Biochemist: This site on the high-potential iron-sulfur protein from Gammaproteobacteria mixes greasy side chains with charged and polar ones, some on helix and most on loops. How does an antibody Fv cover the first kind without stranding the second away from water?

The target sequence is: MPTRRNFLKTTAGLALIPLVNLPVTARAAEKVTEDDPTAMAMKYHHDATAAPRADKSGTAAADQFCHNCQFYTAADEGWGGCALFQNRLVAAEGWCIGWVPKAG

The starting heavy chain (HC) and light chain (LC) are: VH: EVQLVQSGAEVKKPGESLKISCKGSGYNFANSFIGWVRQMPGKGLEWMGIIFPVAGYTRYSPSFQGQVTISADKSISTAYLQWSSLKASDTAMYYCARVEIDGGDFTPDIWGQGTMVTVSS VL: DIQMTQSPSTLSASVGDRVTITCRASQSISSYLAWYQQRPGKAPKLLIYKASSLQSGVPSRFSGSGSGTEFTLTISSLQPDDFATYYCQHTDIPPTPLTFGQGTKVEIK

Structural biologist: It needs both close nonpolar fit and suitable polar partners. Every structure and binding effect here is predicted by computation, not measured. Numbering runs sequentially along each chain, with no antibody scheme. Each design is compared with the parent sequence, the best up to that point.

Biochemist: What does HC F33M do in CDR-H1?

Structural biologist: It ranks worse. HC F33 rests against target L84, whereas the methionine design has no reliable binding pose. Both side chains are hydrophobic, so the ring's rigid, flat shape may be what suits that leucine.

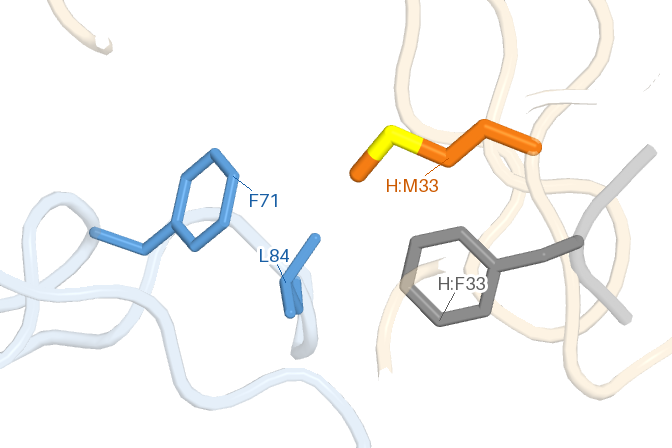
HC F33M near target F71 and L84, with the old side chain gray, the new one orange and target residues blue. Each close-up shows one of several predicted models, with close polar atoms joined by dashes; the text goes by what most predictions agree on, which may be fewer bonds.

Biochemist: And HC Y57H, in CDR-H2?

Structural biologist: That design ranks worse. The tyrosine lies against target F71 and A83, and with histidine the binding mode becomes uncertain. A smaller, more polar ring probably covers this nonpolar patch less well.

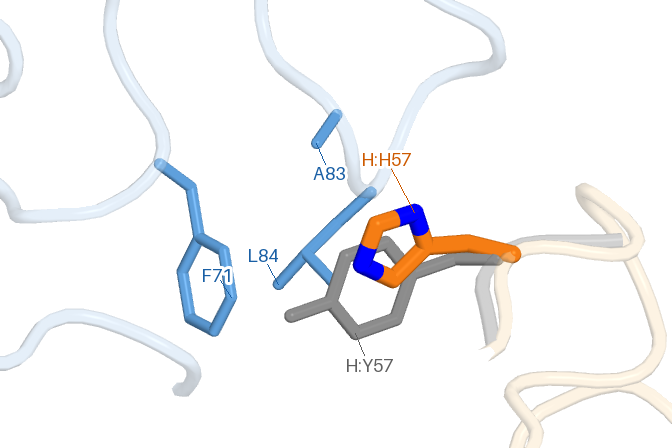
HC Y57H laid onto the earlier pose, beside target F71, A83 and L84.

Biochemist: How about HC N31S/V54D, spanning CDR-H1 and CDR-H2?

Structural biologist: The pair ranks worse. HC N31 hydrogen-bonds to target T38 and touches A41, while HC V54 bonds through its backbone to target Q86. The mutant cannot be placed with confidence, and this design cannot separate the two effects.

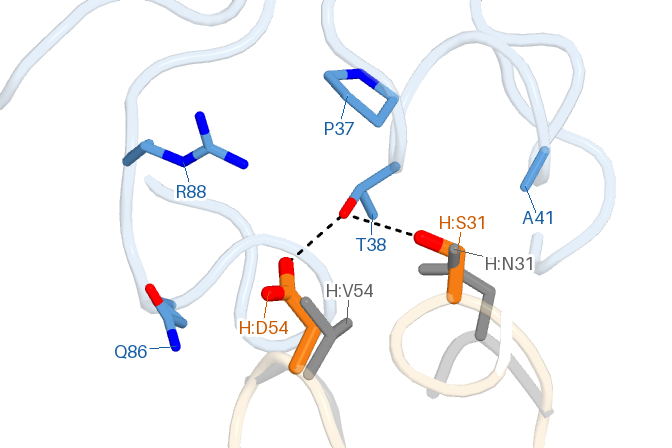
HC N31S/V54D with target T38, A41, Q86 and R88.

Biochemist: What about HC N31S alone?

Structural biologist: It also ranks worse, with no dependable pose. Serine can hydrogen-bond, but may be too short to reach target T38 and A41 as asparagine does. The effect of HC V54D alone remains unknown.

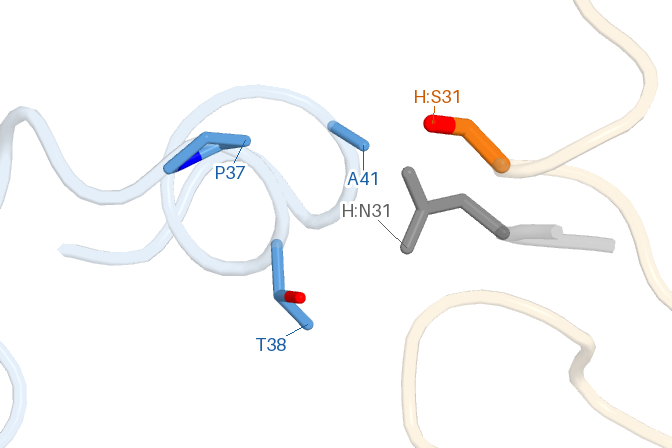
HC N31S beside target P37, T38 and A41.

Biochemist: And HC N31H?

Structural biologist: This ranks better and becomes the parent sequence. Histidine keeps the hydrogen bond to target T38 and the contact with A41, and now also nestles against T38. Its ring seems to offer the helix more surface while retaining a polar partner.

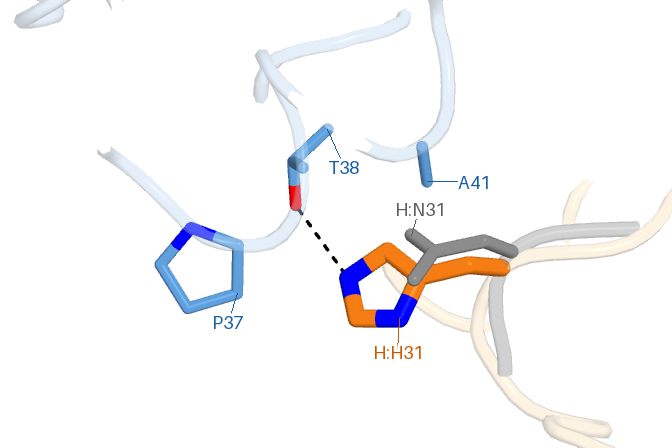
HC N31H beside target P37, T38 and A41.

Biochemist: How does HC Y57R fare on that background?

Structural biologist: It ranks far worse. The tyrosine's contacts with target F71 and A83 give way to an unresolved pose. Histidine and arginine both bring more polarity, which suggests this patch prefers a large, mostly nonpolar ring.

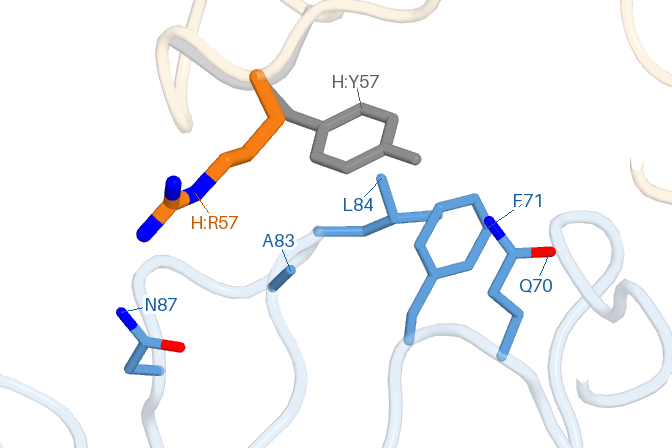
HC Y57R laid onto the earlier pose, near target F71, A83 and L84.

Biochemist: What happens with HC I101Y in CDR-H3?

Structural biologist: The design ranks worse. In this parent sequence, the isoleucine only grazes target I97 and G98. Tyrosine reaches target K43, W95 and I97 and hydrogen-bonds to the P52 backbone. But the antibody shifts, separating HC F33 from target L84 and HC A55 from target Q86, and undoing the snug fit of HC H31 on target T38. Those losses apparently outweigh the local gains.

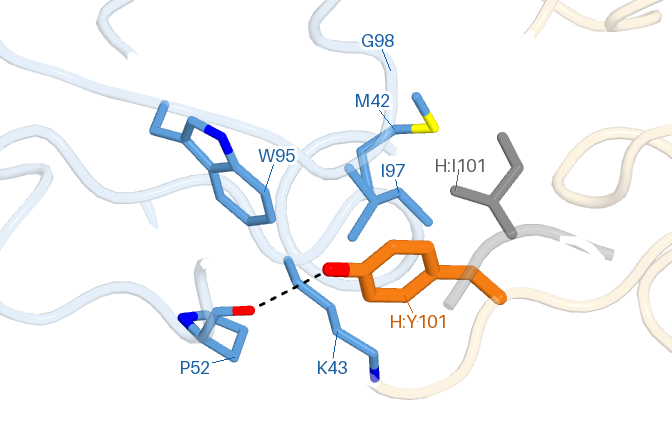
HC I101Y among target K43, P52, W95, I97 and G98.

Biochemist: And HC F106S, in the same loop?

Structural biologist: That ranks far worse and leaves the pose uncertain. HC F106 has no consistent target contact in this parent sequence, so contacts don't explain it. The ring might support the loop's shape.

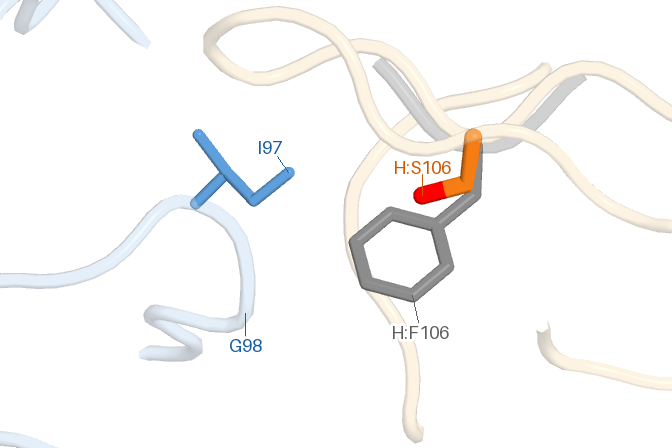
HC F106S laid onto the earlier pose, near target I97 and G98.

Biochemist: What does HC G104D do, also in CDR-H3?

Structural biologist: It ranks far worse. The glycine just brushes target K56. An aspartate might seem a natural partner for that lysine, yet no convincing pose emerges. The loop may need glycine's small size or backbone freedom, and nearby target D55 could repel an acid.

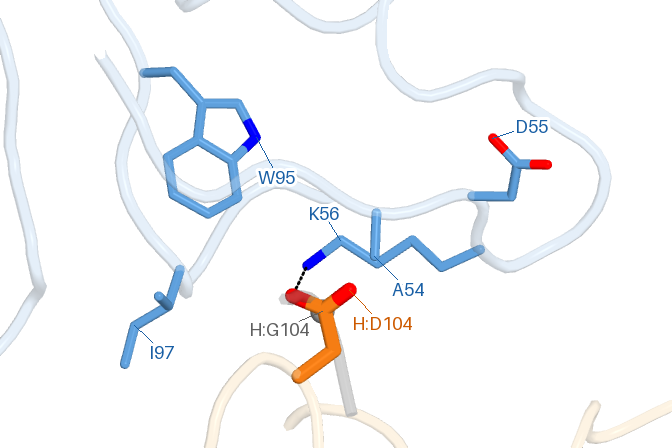
HC G104D near target A54, D55 and K56.

Biochemist: How about HC R59S in CDR-H2?

Structural biologist: The serine design ranks far worse, with no trustworthy placement. The arginine has only a glancing contact with target Q70, hardly enough to explain that. Its length or charge may matter beyond that contact.

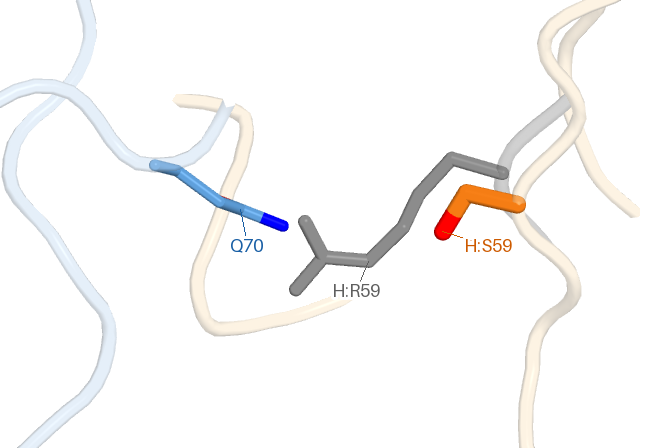
HC R59S beside target Q70.

Biochemist: And HC I101V/LC P97L, one mutation in each CDR3?

Structural biologist: Together they rank worse, and the binding mode is unclear. Valine shortens a side chain that only skims target I97 and G98. LC P97 has no regular target contact, though replacing a proline could loosen its loop. Either could be responsible.

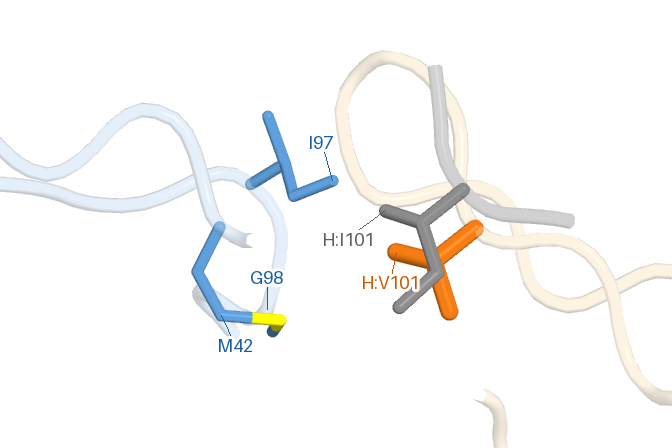
HC I101V near target M42, I97 and G98.

Biochemist: What about HC F33L/F106H?

Structural biologist: This combination ranks far worse and lacks a reliable pose. It removes the ring lying against target L84 and makes HC 106, which has no lasting target contact, smaller and more polar. Earlier mutations at each position were unfavorable, but these two cannot be judged separately.

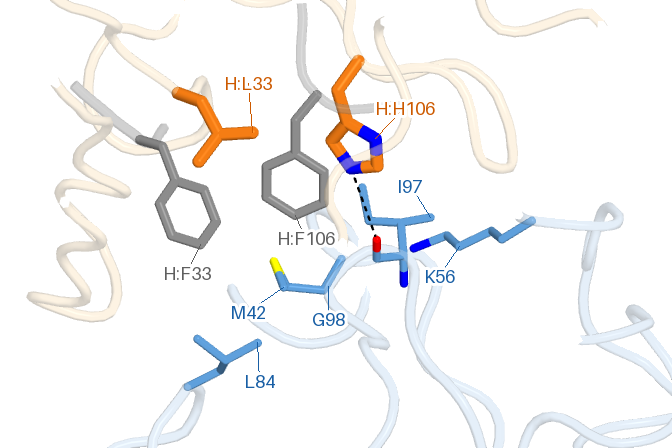
HC F33L/F106H with target M42, L84, I97 and G98.

Biochemist: How does HC R59N/LC I29M come out?

Structural biologist: It ranks far worse, again without a settled pose. HC R59 only brushes target Q70, and LC I29, in CDR-L1, makes no persistent target contact. The result fits a need for arginine, as the serine suggested, although the LC mutation may contribute.

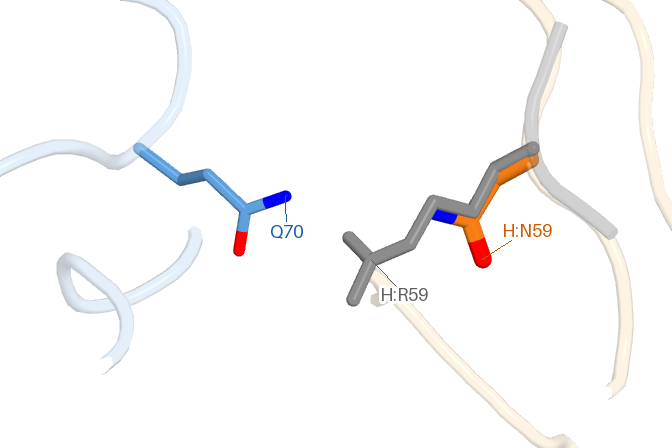
HC R59N laid onto the earlier pose, beside target Q70.

Biochemist: And HC F106W/LC P94S, in the two CDR3 loops?

Structural biologist: These rank far better, and both join HC N31H in the parent sequence. Tryptophan settles against target V100, where phenylalanine had no stable contact. LC P94 only grazed V100, while serine sits against it and hydrogen-bonds to the target P101 backbone. HC H31 also gains contact with target P37. A larger ring and a new hydrogen-bond donor plausibly suit this nonpolar loop with its accessible backbone, but neither mutation can take the credit alone.

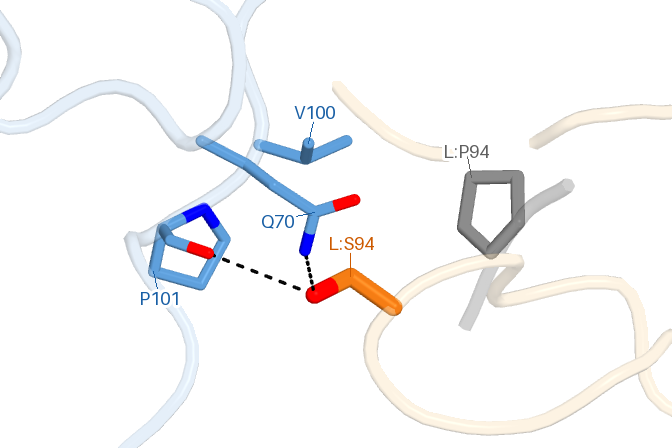
LC P94S with the old binder laid onto the new pose, near target Q70, V100 and P101.

Biochemist: What does LC D92S do in CDR-L3?

Structural biologist: It ranks far worse. The aspartate forms a salt bridge with target K56 and a hydrogen bond with S57. Serine keeps only a faint touch on S57, and the pose moves. That points to the carboxylate as an anchor for this polar loop.

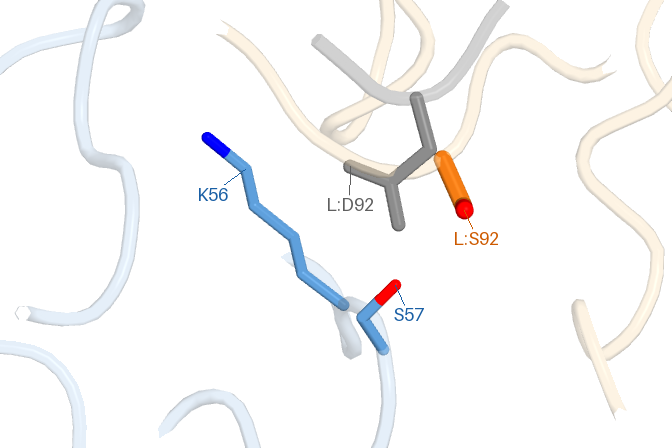
LC D92S beside target K56 and S57.

Biochemist: And HC G104V?

Structural biologist: Valine ranks worse. It trades glycine's light contact with target K56 for an equally light one with S57, and K56 loses both its contact with LC Y32 and its salt bridge with LC D92. Taken with the aspartate result, this suggests a side chain here disturbs the arrangement around the lysine.

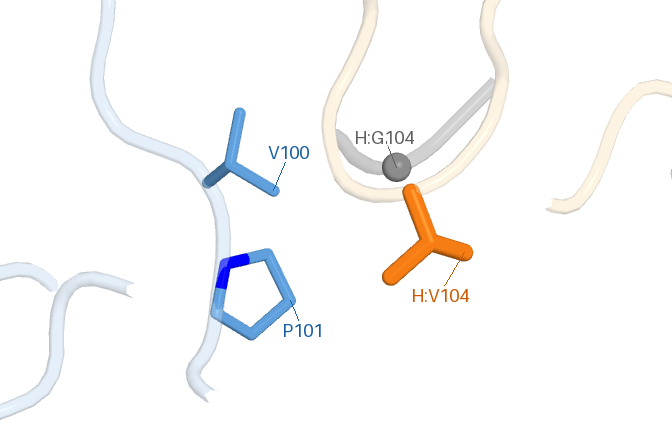
HC G104V with the old binder laid onto the new pose, shown with target V100 and P101.

Biochemist: How about LC I93Y in CDR-L3?

Structural biologist: This design ranks better, so the mutation is kept. Isoleucine only skims target V100, while tyrosine lies against it and hydrogen-bonds through its own backbone to target K56. LC P95 gains contact with target Q70, though HC R59 loses a hydrogen bond to Q70 and HC A55 leaves target Q86. The broader ring probably seats the loop well enough to offset those losses.

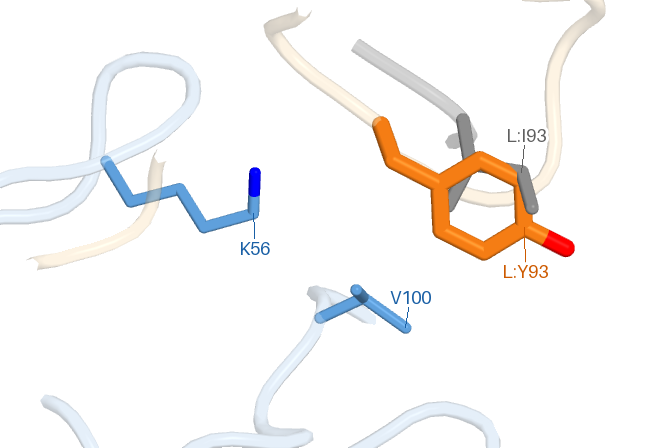
LC I93Y between target K56 and V100.

Biochemist: Which design is best overall?

Structural biologist: The one carrying HC N31H/F106W and LC I93Y/P94S. It ranks far better than the start, with a confidently predicted interface.

Its sequence is: VH: EVQLVQSGAEVKKPGESLKISCKGSGYNFAHSFIGWVRQMPGKGLEWMGIIFPVAGYTRYSPSFQGQVTISADKSISTAYLQWSSLKASDTAMYYCARVEIDGGDWTPDIWGQGTMVTVSS VL: DIQMTQSPSTLSASVGDRVTITCRASQSISSYLAWYQQRPGKAPKLLIYKASSLQSGVPSRFSGSGSGTEFTLTISSLQPDDFATYYCQHTDYSPTPLTFGQGTKVEIK

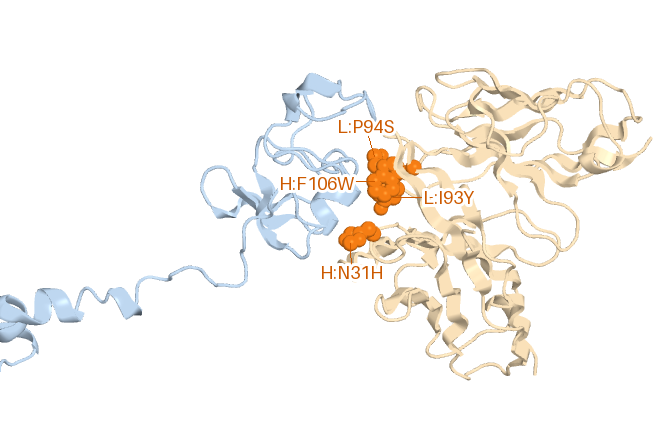
The final complex, with the target pale blue, the binder pale orange and side chains that differ from the start as orange spheres.

Biochemist: So what does this target want from a binder?

Structural biologist: The predictions favor rings against its nonpolar patches. HC F33, F52 and Y57 surround target L84, with HC F52 also covering target M42 and HC Y57 covering target F71. HC W106 and LC Y93 meet target V100, alongside LC P95, and LC S94 rests on target P101, although its hydrogen bond is absent from the final model. On the helix, the polar ring of HC H31 spans target P37, T38 and A41 and hydrogen-bonds to T38.

For target K56, they favor an acid at LC 92, supported by LC Y32 and backbone hydrogen bonds from LC Y93 and HC G104. They also favor keeping arginine at HC 59, for reasons the contacts leave unclear, and isoleucine at HC 101 against target I97.

They disfavor serine at HC 31 or 106, replacing the rings at HC 33 or 57, neutralizing LC 92, adding a side chain at HC 104, and bulk at HC 101 that wins new contacts while displacing established ones.